# Shaping a nanobody to a DUF1330 protein

How can a nanobody cover exposed nonpolar side chains while accommodating the charged and polar groups beside them? This is the problem posed by a site on a DUF1330 domain-containing protein from Salinibacterium, where helices and strands present methionine, leucine and isoleucine among serine, glutamate and arginine.

Target sequence: MIISCCVLFWAHPGLEADLSRYIDTVVDLEIEHGATVRYRGLTDATDDQPLEVHILEFPNEDMLSNFMGDERRVTMDPERQRVIAKIEIMQLTRQPVPAPRAPELPEPELPESELTR

Starting nanobody: QVQLVESGGALVQPGGSLRLSCAASGFNSNLYDDRWYRQAPGKEREWVAGISALTGDTSYEDSVEGRFTISRDDARNTVYLQMNSLKPEDTAVYYCTKAKVRFGGDPEEEYWGQGTQVTVSS

A model of the two together, with the target as the first chain:
Amino acid sequence: MIISCCVLFWAHPGLEADLSRYIDTVVDLEIEHGATVRYRGLTDATDDQPLEVHILEFPNEDMLSNFMGDERRVTMDPERQRVIAKIEIMQLTRQPVPAPRAPELPEPELPESELTR
Amino acid sequence: QVQLVESGGALVQPGGSLRLSCAASGFNSNLYDDRWYRQAPGKEREWVAGISALTGDTSYEDSVEGRFTISRDDARNTVYLQMNSLKPEDTAVYYCTKAKVRFGGDPEEEYWGQGTQVTVSS
């Protein structure tokens, strides 16, 4: 089963560039383990906003687990702790996007995503 | 066989240190959140520390924060609890647990070790 996730990274203040360099290295390793990075976005980075937003996929749990146990990833943990203030991860399920339509679409979809606590 | 094996419990003097280990066998536990619990004689089992598999975030019960450190070694399927500045109040049986991270709901699997005794006494 494909594992699809949205990952949000916050940098410690002043370490935004260092965080992005660290993430470059992690993304390379994720891809080596079979991940596809569907999207990687950079924000304006404030104390309240994540610096980077990723949509990524692993083909299955085993490949994700192998990435987590890779000694290169484990060795990078001190740098991870130095630059990252916070990580949030949300699993995604694909929602099809409708083709464009004539007027009279119904009410906006509900945005509530706070069911996990 | 799927097992969690705690080790490292001992008798130590107040102010001493111990390192507990919890090794998983029979499964790859990299996608499991780790927690330590403890139970003193005549008391309820209480949560001590936790570490998230995916984010690496740690958390601690107030009375141990600053003295205990949880860590994990994903390459070796092992989680640790470093306990410093031990007090008689820390005397308990310590249990490690692993709960599979949530991908769309309640945890599907949770494992508990048998416990290791820590005794802090003069």
């Amino acid at each position: 089963m494909i594992i699809s996730c949205c990952v949000l990274f916050w940098a410690h203040p002043g370490l935004e560039a260092d965080l992005s360099r660290y993430i470059d290295t992690v993304v390379d390793l994720e891809i080596e383990h079979g991940a596809t990075v569907r999207y990687r976005g950079l924000t304006d980075a404030t104390d309240d906003q994540p610096l980077e937003v990723h949509i990524l996929e692993f083909p299955n749990e085993d490949m994700l687990s192998n990435f987590m146990g890779d000694e290169r990833r484990v060795t990078m943990d001190p740098e991870r702790q130095r630059v990252i203030a916070k990580i949030e991860i949300m699993q995604l399920t694909r929602q099809p996007v409708p083709a464009p339509r004539a007027p009279e679409l119904p009410e906006p979809e509900l945005p509530e995503s706070e069911l996990t606590r | 066989q799927v097992q969690l094996v705690e080790s490292g419990g001992a008798l130590v003097q107040p102010g001493g240190s111990l390192r507990l280990s919890c090794a998983a066998s029979g499964f790859n536990s990299n996608l499991y959140d780790d927690r330590w619990y403890r139970q003193a004689p005549g008391k309820e089992r209480e949560w001590v520390a936790g570490i998230s598999a995916l984010t690496g975030d740690t958390s601690y019960e107030d009375s141990v924060e600053g003295r205990f450190t949880i860590s994990r070694d994903d390459a070796r399927n092992t989680v640790y609890l470093q306990m410093n500045s031990l007090k008689p109040e820390d005397t308990a049986v310590y249990y490690c647990t692993k709960a599979k991270v949530r991908f769309g709901g309640d945890p599907e699997e949770e494992y508990w070790g048998q416990g290791t005794q820590v005794t802090v006494s003069s």

All structures and outcomes are computed rather than measured, with each mutation judged by how a structure prediction model rates the interface. Numbering runs sequentially along each chain and follows no antibody scheme. Every mutation is in the nanobody, and each variant is built from and compared with the reference, the best design so far.

## 1. Leucine 31 to tyrosine

Leu31, in CDR1, rests against the target's helical Glu61, Leu64 and Ser65. What happens when it becomes tyrosine?

Prediction: The mutation is expected to reduce affinity, so the starting design remains the reference. The variant cannot be placed confidently on the target, perhaps because the ring is too bulky here.

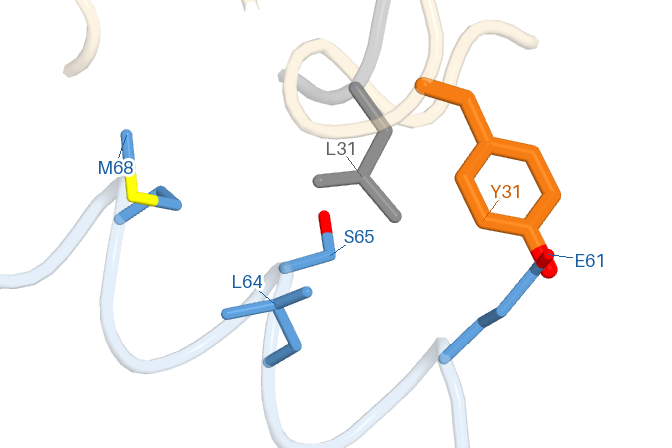
Leucine 31 (gray) to tyrosine (orange), overlaid on the reference pose, with target Glu61, Leu64, Ser65 and Met68 in blue. Only one of the repeated predictions is pictured each time, with dashes for its possible hydrogen bonds; the description keeps to bonds found in a majority of the models.

## 2. Aspartate 57 to proline

Asp57, in CDR2, only grazes target Ile87. How does proline fare in its place?

Prediction: Predicted affinity falls, and Asp57 stays. No reliable binding arrangement emerges. So slight a contact explains little, but proline may restrict the loop's backbone unfavorably.

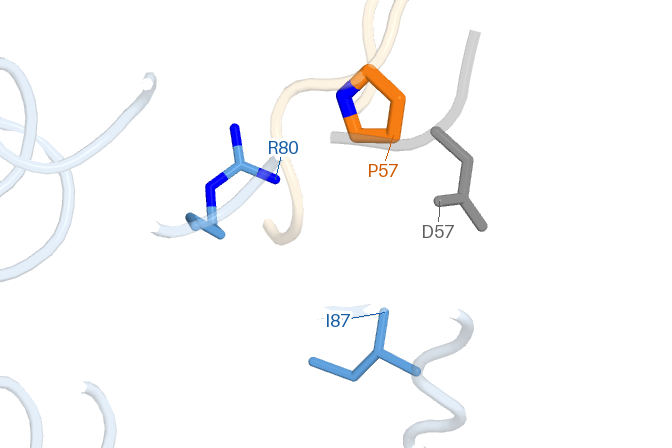
Aspartate 57 to proline, with target Arg80 and Ile87.

## 3. Glycine 56 to phenylalanine

Gly56, in CDR2, makes marginal contact with target Arg80. What does a phenylalanine do here?

Prediction: Predicted affinity rises sharply, and this variant becomes the reference. Phe56 lies against target Met68, Arg73, Arg80 and Ile87, while binder Phe103 shifts from target Ile3 to Ile89. The new ring probably fills space that glycine leaves empty, covering nonpolar side chains and the hydrocarbon stems of the arginines.

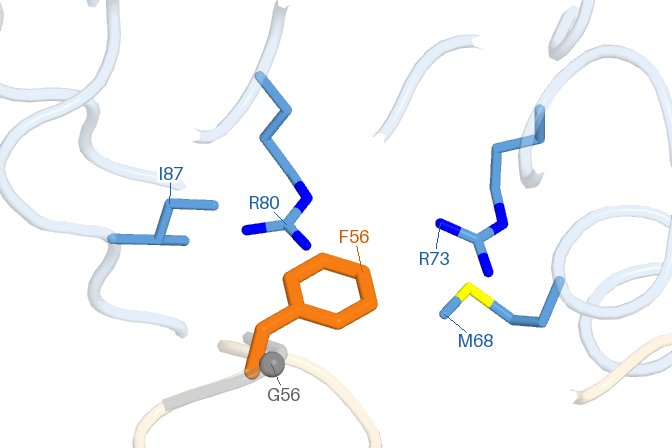
Glycine 56 to phenylalanine, with target Met68, Arg73, Arg80 and Ile87.

## 4. Alanine 53 to tyrosine

Ala53, in CDR2, just brushes target Met68. What follows from changing it to tyrosine?

Prediction: The change is predicted to be damaging and is dropped. Tyr53 contacts target Met68 and hydrogen-bonds to its backbone, but binder Asn28 and Asn30 lose contacts with that helix, and binder Asp74 nears the like-charged target Asp77. Making room for the ring may cost more than it returns.

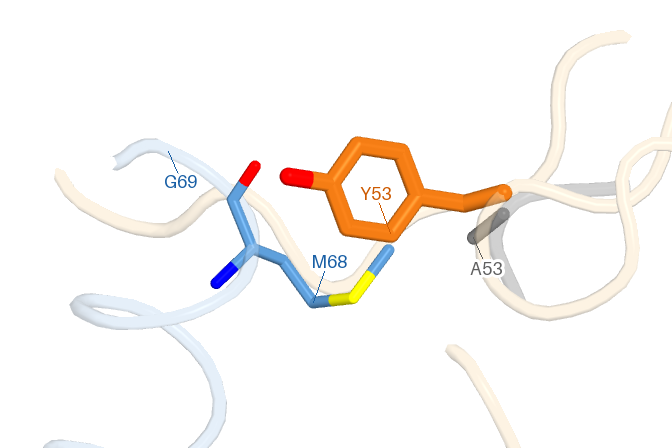
Alanine 53 to tyrosine, with target Met68 and Gly69.

## 5. Leucine 54 to phenylalanine

Leu54, in CDR2, leans on Ile89 in a target strand. How does phenylalanine compare?

Prediction: Predicted affinity is lower, so leucine stays. Phe54 touches target Met68 and Ile89, and its backbone hydrogen-bonds to Arg73. However, binder Phe56 loses target Met68 and Ile87, and binder Asp74 loses its salt bridge to Arg73. The neighboring rings may compete for one surface.

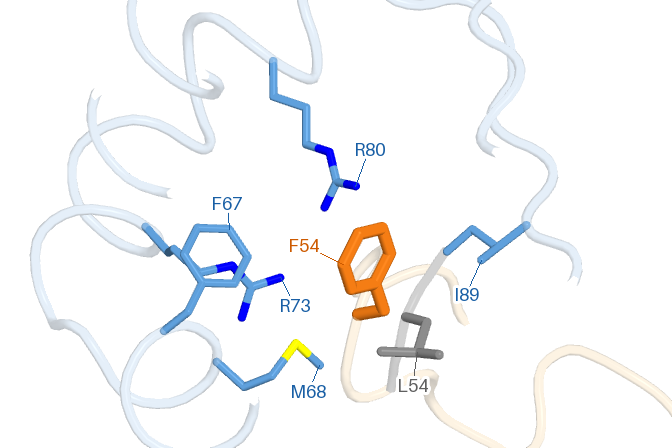
Leucine 54 to phenylalanine, with target Phe67, Met68, Arg73, Arg80 and Ile89.

## 6. Asparagine 30 to arginine

Asn30, in CDR1, touches target Ser65 and Met68 and hydrogen-bonds to the Ser65 backbone. What is the effect of arginine?

Prediction: Arginine is expected to reduce affinity greatly, and the reference stands. The modelled complex becomes uncertain. A long, charged side chain probably fits poorly so close to the helix.

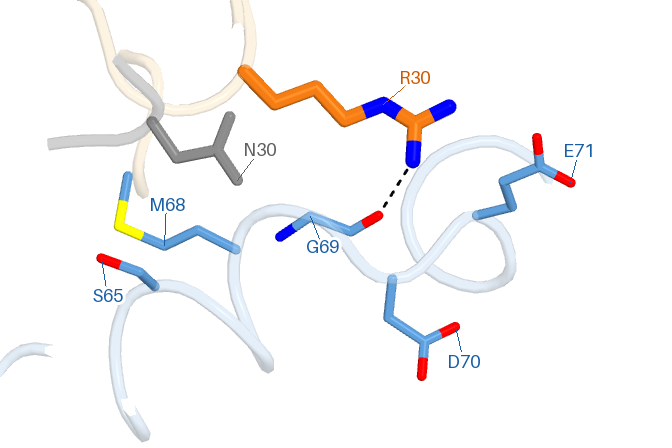
Asparagine 30 to arginine, with target Ser65, Met68, Gly69, Asp70 and Glu71.

## 7. Threonine 55 to tyrosine

Thr55, in CDR2, sits against target strand residues Ile87 and Ile89. What if it becomes tyrosine?

Prediction: Predicted affinity falls steeply, and Thr55 is retained. The nanobody has no dependable placement, suggesting that the space beside the strand may be too shallow for a ring.

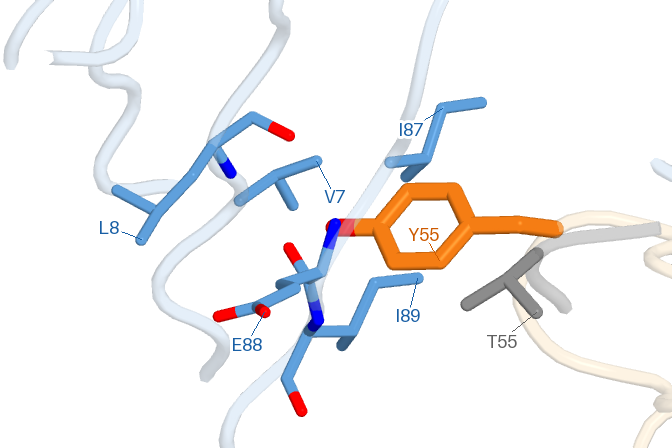
Threonine 55 to tyrosine, overlaid on the reference pose, with target Val7, Leu8, Ile87, Glu88 and Ile89.

## 8. Leucine 31 to phenylalanine

Leu31 still contacts target Glu61, Leu64 and Ser65. How does phenylalanine, which lacks tyrosine's hydroxyl, behave here?

Prediction: It is predicted to be severely damaging, and leucine remains. Again the complex is uncertain. Since both aromatics fare poorly, the ring is a likelier cause than the hydroxyl.

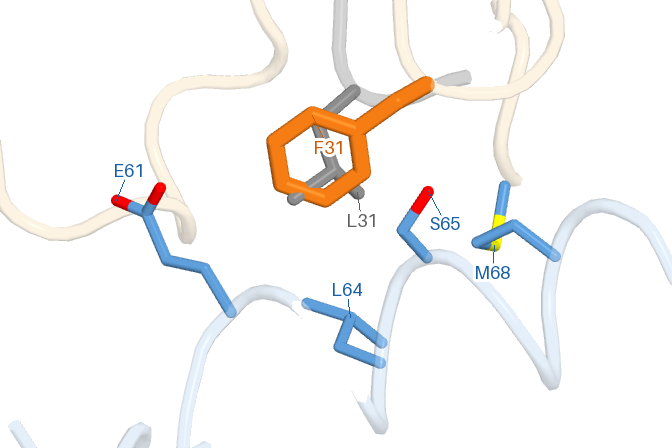
Leucine 31 to phenylalanine, with target Glu61, Leu64, Ser65 and Met68.

## 9. Serine 29 to asparagine and serine 52 to glutamate

Neither Ser29 in CDR1 nor Ser52 in CDR2 touches the target consistently. What comes of making them asparagine and glutamate, respectively?

Prediction: The pair is predicted to be advantageous, and both enter the reference. Asn29 meets target Ser65, while Glu52 makes no lasting contact. Binder Asn30 gains a hydrogen bond to Ser65 as Asn28 loses one, and the backbone of binder Arg102 bonds to target Gln91. The loops may settle better, though neither mutation can be credited alone.

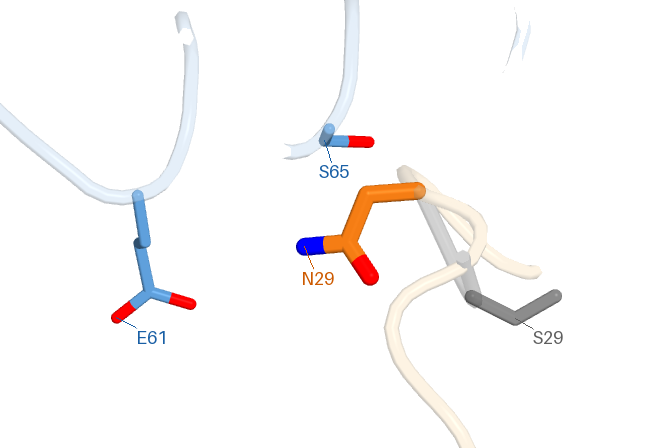
Serine 29 to asparagine, with target Glu61 and Ser65.

## 10. Phenylalanine 56 to glycine

Phe56 now contacts target Met68, Arg73 and Arg80. What does restoring glycine do in this setting?

Prediction: Predicted affinity falls, so Phe56 is kept. Gly56 has no steady partner, and binder Leu54 loses its contact with target Met68. This supports the inference that the ring fills useful space, and it may also position its neighbor.

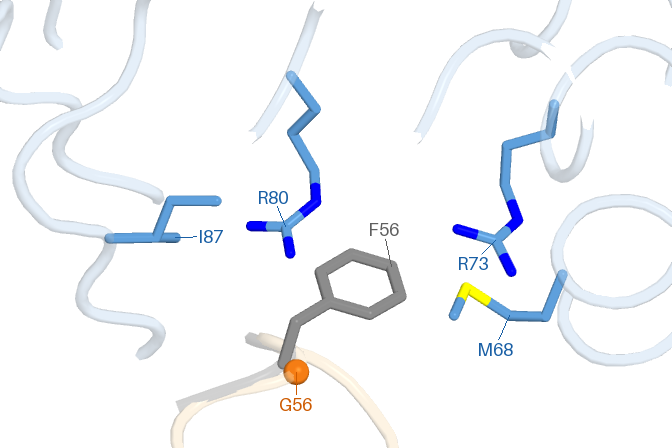
Phenylalanine 56 to glycine, with target Met68, Arg73, Arg80 and Ile87.

## 11. Phenylalanine 103 to tyrosine

Phe103, in CDR3, nestles among target Ile3, Glu61, Leu64 and Gln91. What difference does tyrosine's hydroxyl make?

Prediction: It is expected to reduce affinity and is not adopted. Tyr103 keeps target Ile3 and Gln91 but leaves Glu61 and Leu64. Its backbone hydrogen-bonds to Gln91, while binder Arg102 loses that bond. The hydroxyl may displace the ring from the helix.

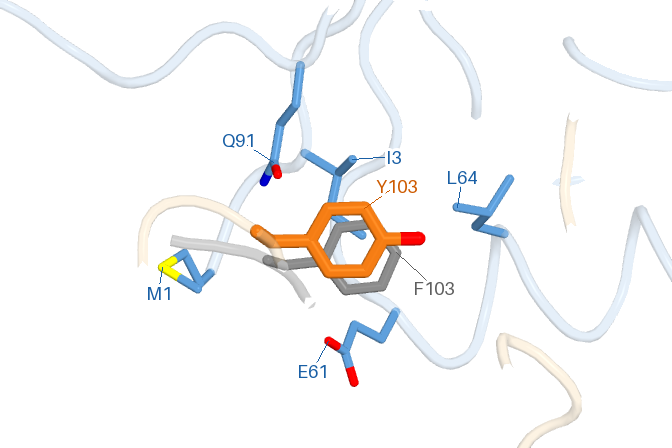
Phenylalanine 103 to tyrosine, with target Met1, Ile3, Glu61, Leu64 and Gln91.

## 12. Asparagines 29 and 30 to leucine

Asn29 touches target Ser65, while Asn30 hydrogen-bonds to that serine and contacts target Met68. What happens when both become leucine?

Prediction: Predicted affinity is lower, leaving the reference unchanged. Leu29 makes no consistent contact, and Leu30 keeps only Met68. Losing the polar attachment to Ser65 is a plausible cause, although contacts also change elsewhere and the mutations' effects cannot be separated.

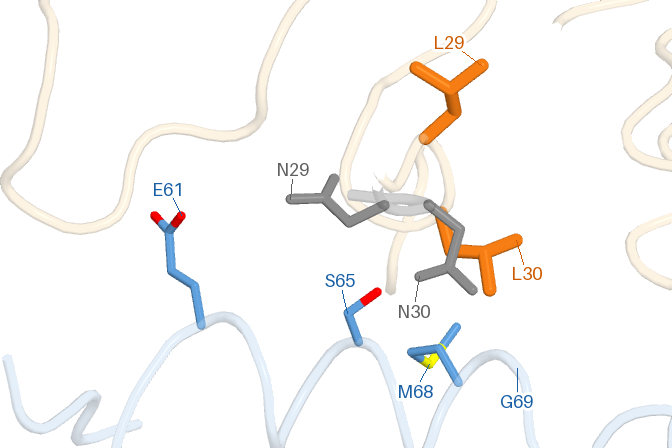
Asparagines 29 and 30 to leucine, with target Glu61, Ser65, Met68 and Gly69.

## 13. Leucine 31 to tyrosine and arginine 102 to serine

Leu31 lies against target Glu61, Leu64 and Ser65, and Arg102, in CDR3, bonds through its backbone to target Gln91. How do tyrosine and serine, respectively, fare together?

Prediction: The combination is predicted to be highly damaging and is discarded. No trustworthy complex emerges. Tyr31 probably contributes, given its earlier result, but the role of Ser102 is unresolved.

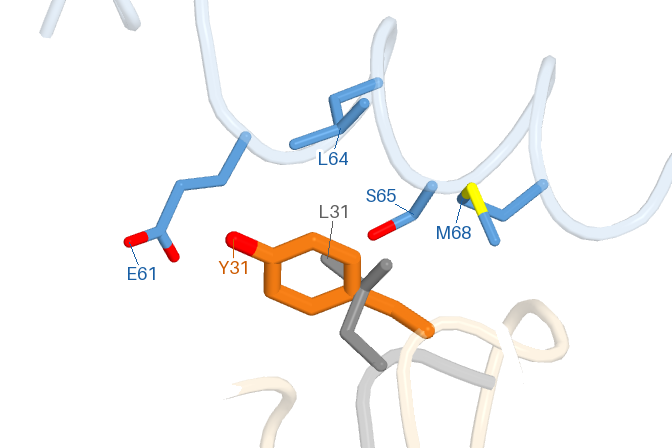
Leucine 31 to tyrosine, with target Glu61, Leu64, Ser65 and Met68.

## 14. Leucine 54 to isoleucine

In the current reference, Leu54 rests on target Met68. What does its isomer, isoleucine, do?

Prediction: Predicted affinity is much lower, and Leu54 stays. Ile54 contacts target Ile89 instead. Binder Asn30 loses a hydrogen bond to target Ser65, and binder Arg102 and Phe103 lose their contacts with target Gln91. Branching nearer the backbone may shift how the whole nanobody sits.

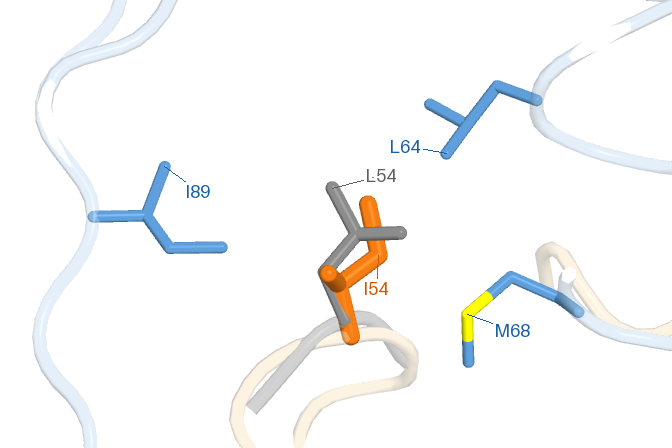
Leucine 54 to isoleucine, with target Leu64, Met68 and Ile89.

## 15. Leucine 54 to histidine

What if the same Leu54, lying against target Met68, becomes histidine?

Prediction: Histidine is expected to reduce affinity markedly and is set aside. The variant's position on the target is uncertain. A polar ring probably matches this nonpolar patch poorly in both chemistry and shape.

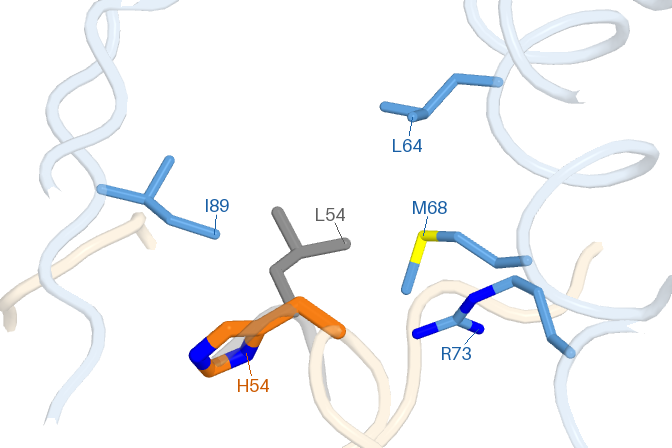
Leucine 54 to histidine, with target Leu64, Met68, Arg73 and Ile89.

## 16. Asparagine 30 to histidine

Asn30 hydrogen-bonds to target Ser65 through both side chain and backbone, and touches target Met68. How does histidine compare?

Prediction: Predicted affinity is higher, and His30 joins the reference. Its backbone still bonds to Ser65, and although the side-chain hydrogen bonds go, it lies against target Met68 and Gly69. Binder Thr55 also reaches target Glu88, and binder Asp74 reaches target Val74. A compact, flat ring may suit the helix surface that Gly69 leaves open.

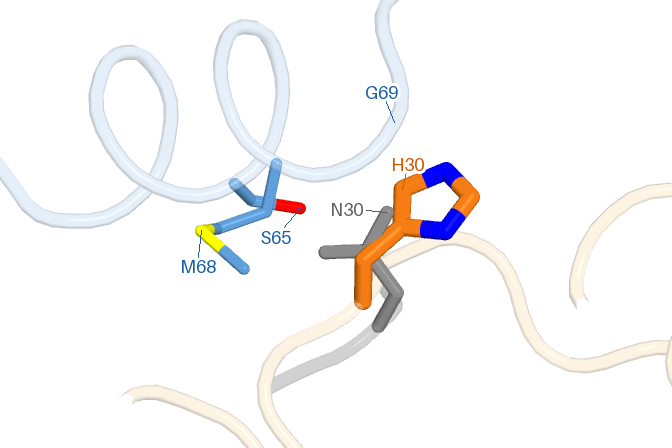
Asparagine 30 to histidine, with target Ser65, Met68 and Gly69.

## 17. Leucine 31 to lysine and threonine 55 to arginine

Leu31 contacts target Glu61, Leu64 and Ser65, and Thr55 contacts target Ile87, Glu88 and Ile89. What results from placing lysine and arginine, respectively, near these glutamates?

Prediction: The pair is predicted to be strongly damaging, and neither is kept. The complex cannot be modelled with confidence. Disrupted nonpolar packing may outweigh any charge attraction, though either mutation could be responsible.

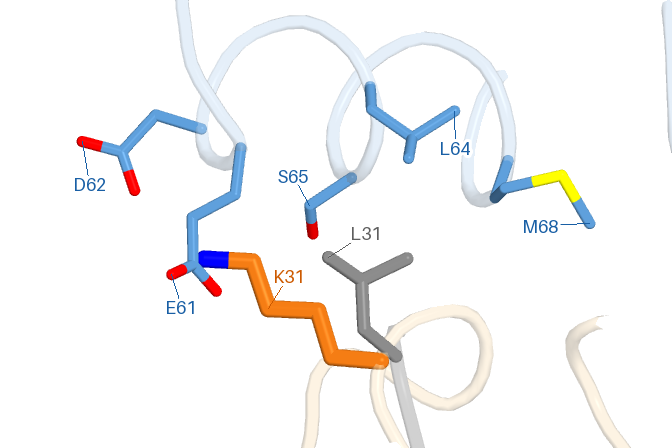
Leucine 31 to lysine, overlaid on the reference pose, with target Glu61, Asp62, Leu64, Ser65 and Met68.

## The resulting design

Variant 16 is the best overall, with far higher predicted affinity than the start and a confidently modelled interface. It carries serine 29 to asparagine, asparagine 30 to histidine, serine 52 to glutamate and glycine 56 to phenylalanine.

Final nanobody: QVQLVESGGALVQPGGSLRLSCAASGFNNHLYDDRWYRQAPGKEREWVAGIEALTFDTSYEDSVEGRFTISRDDARNTVYLQMNSLKPEDTAVYYCTKAKVRFGGDPEEEYWGQGTQVTVSS

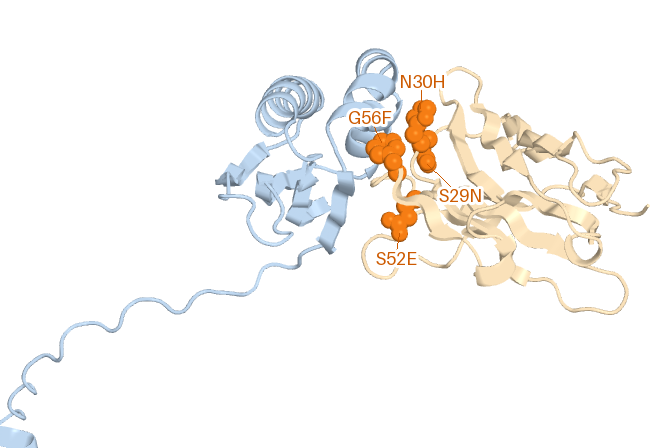
The final complex, with the target pale blue, the nanobody pale orange and side chains that differ from the start as orange spheres.

## What this target wants

The predictions favor phenylalanine at binder position 56, spanning target Met68, Arg73, Arg80 and Ile87. Along the target helix from Glu61 to Gly69, they favor histidine at binder position 30, leucines at 31 and 54, and phenylalanine over tyrosine at 103. The small Thr55 appears to suit the target strand, while binder Asn29 and Glu52 are supported only as a pair. Modelled salt bridges join binder Asp74 to target Arg73 and binder Lys100 to target Glu61, though no mutation tests them directly.

On the nanobody, the predictions argue against aromatic rings at 31, 53, 54 and 55, isoleucine at 54, proline at 57, arginine at 30, paired leucines at 29 and 30, and paired positive charges at 31 and 55. Overall, they favor filling open space while preserving the shape of side chains that already fit.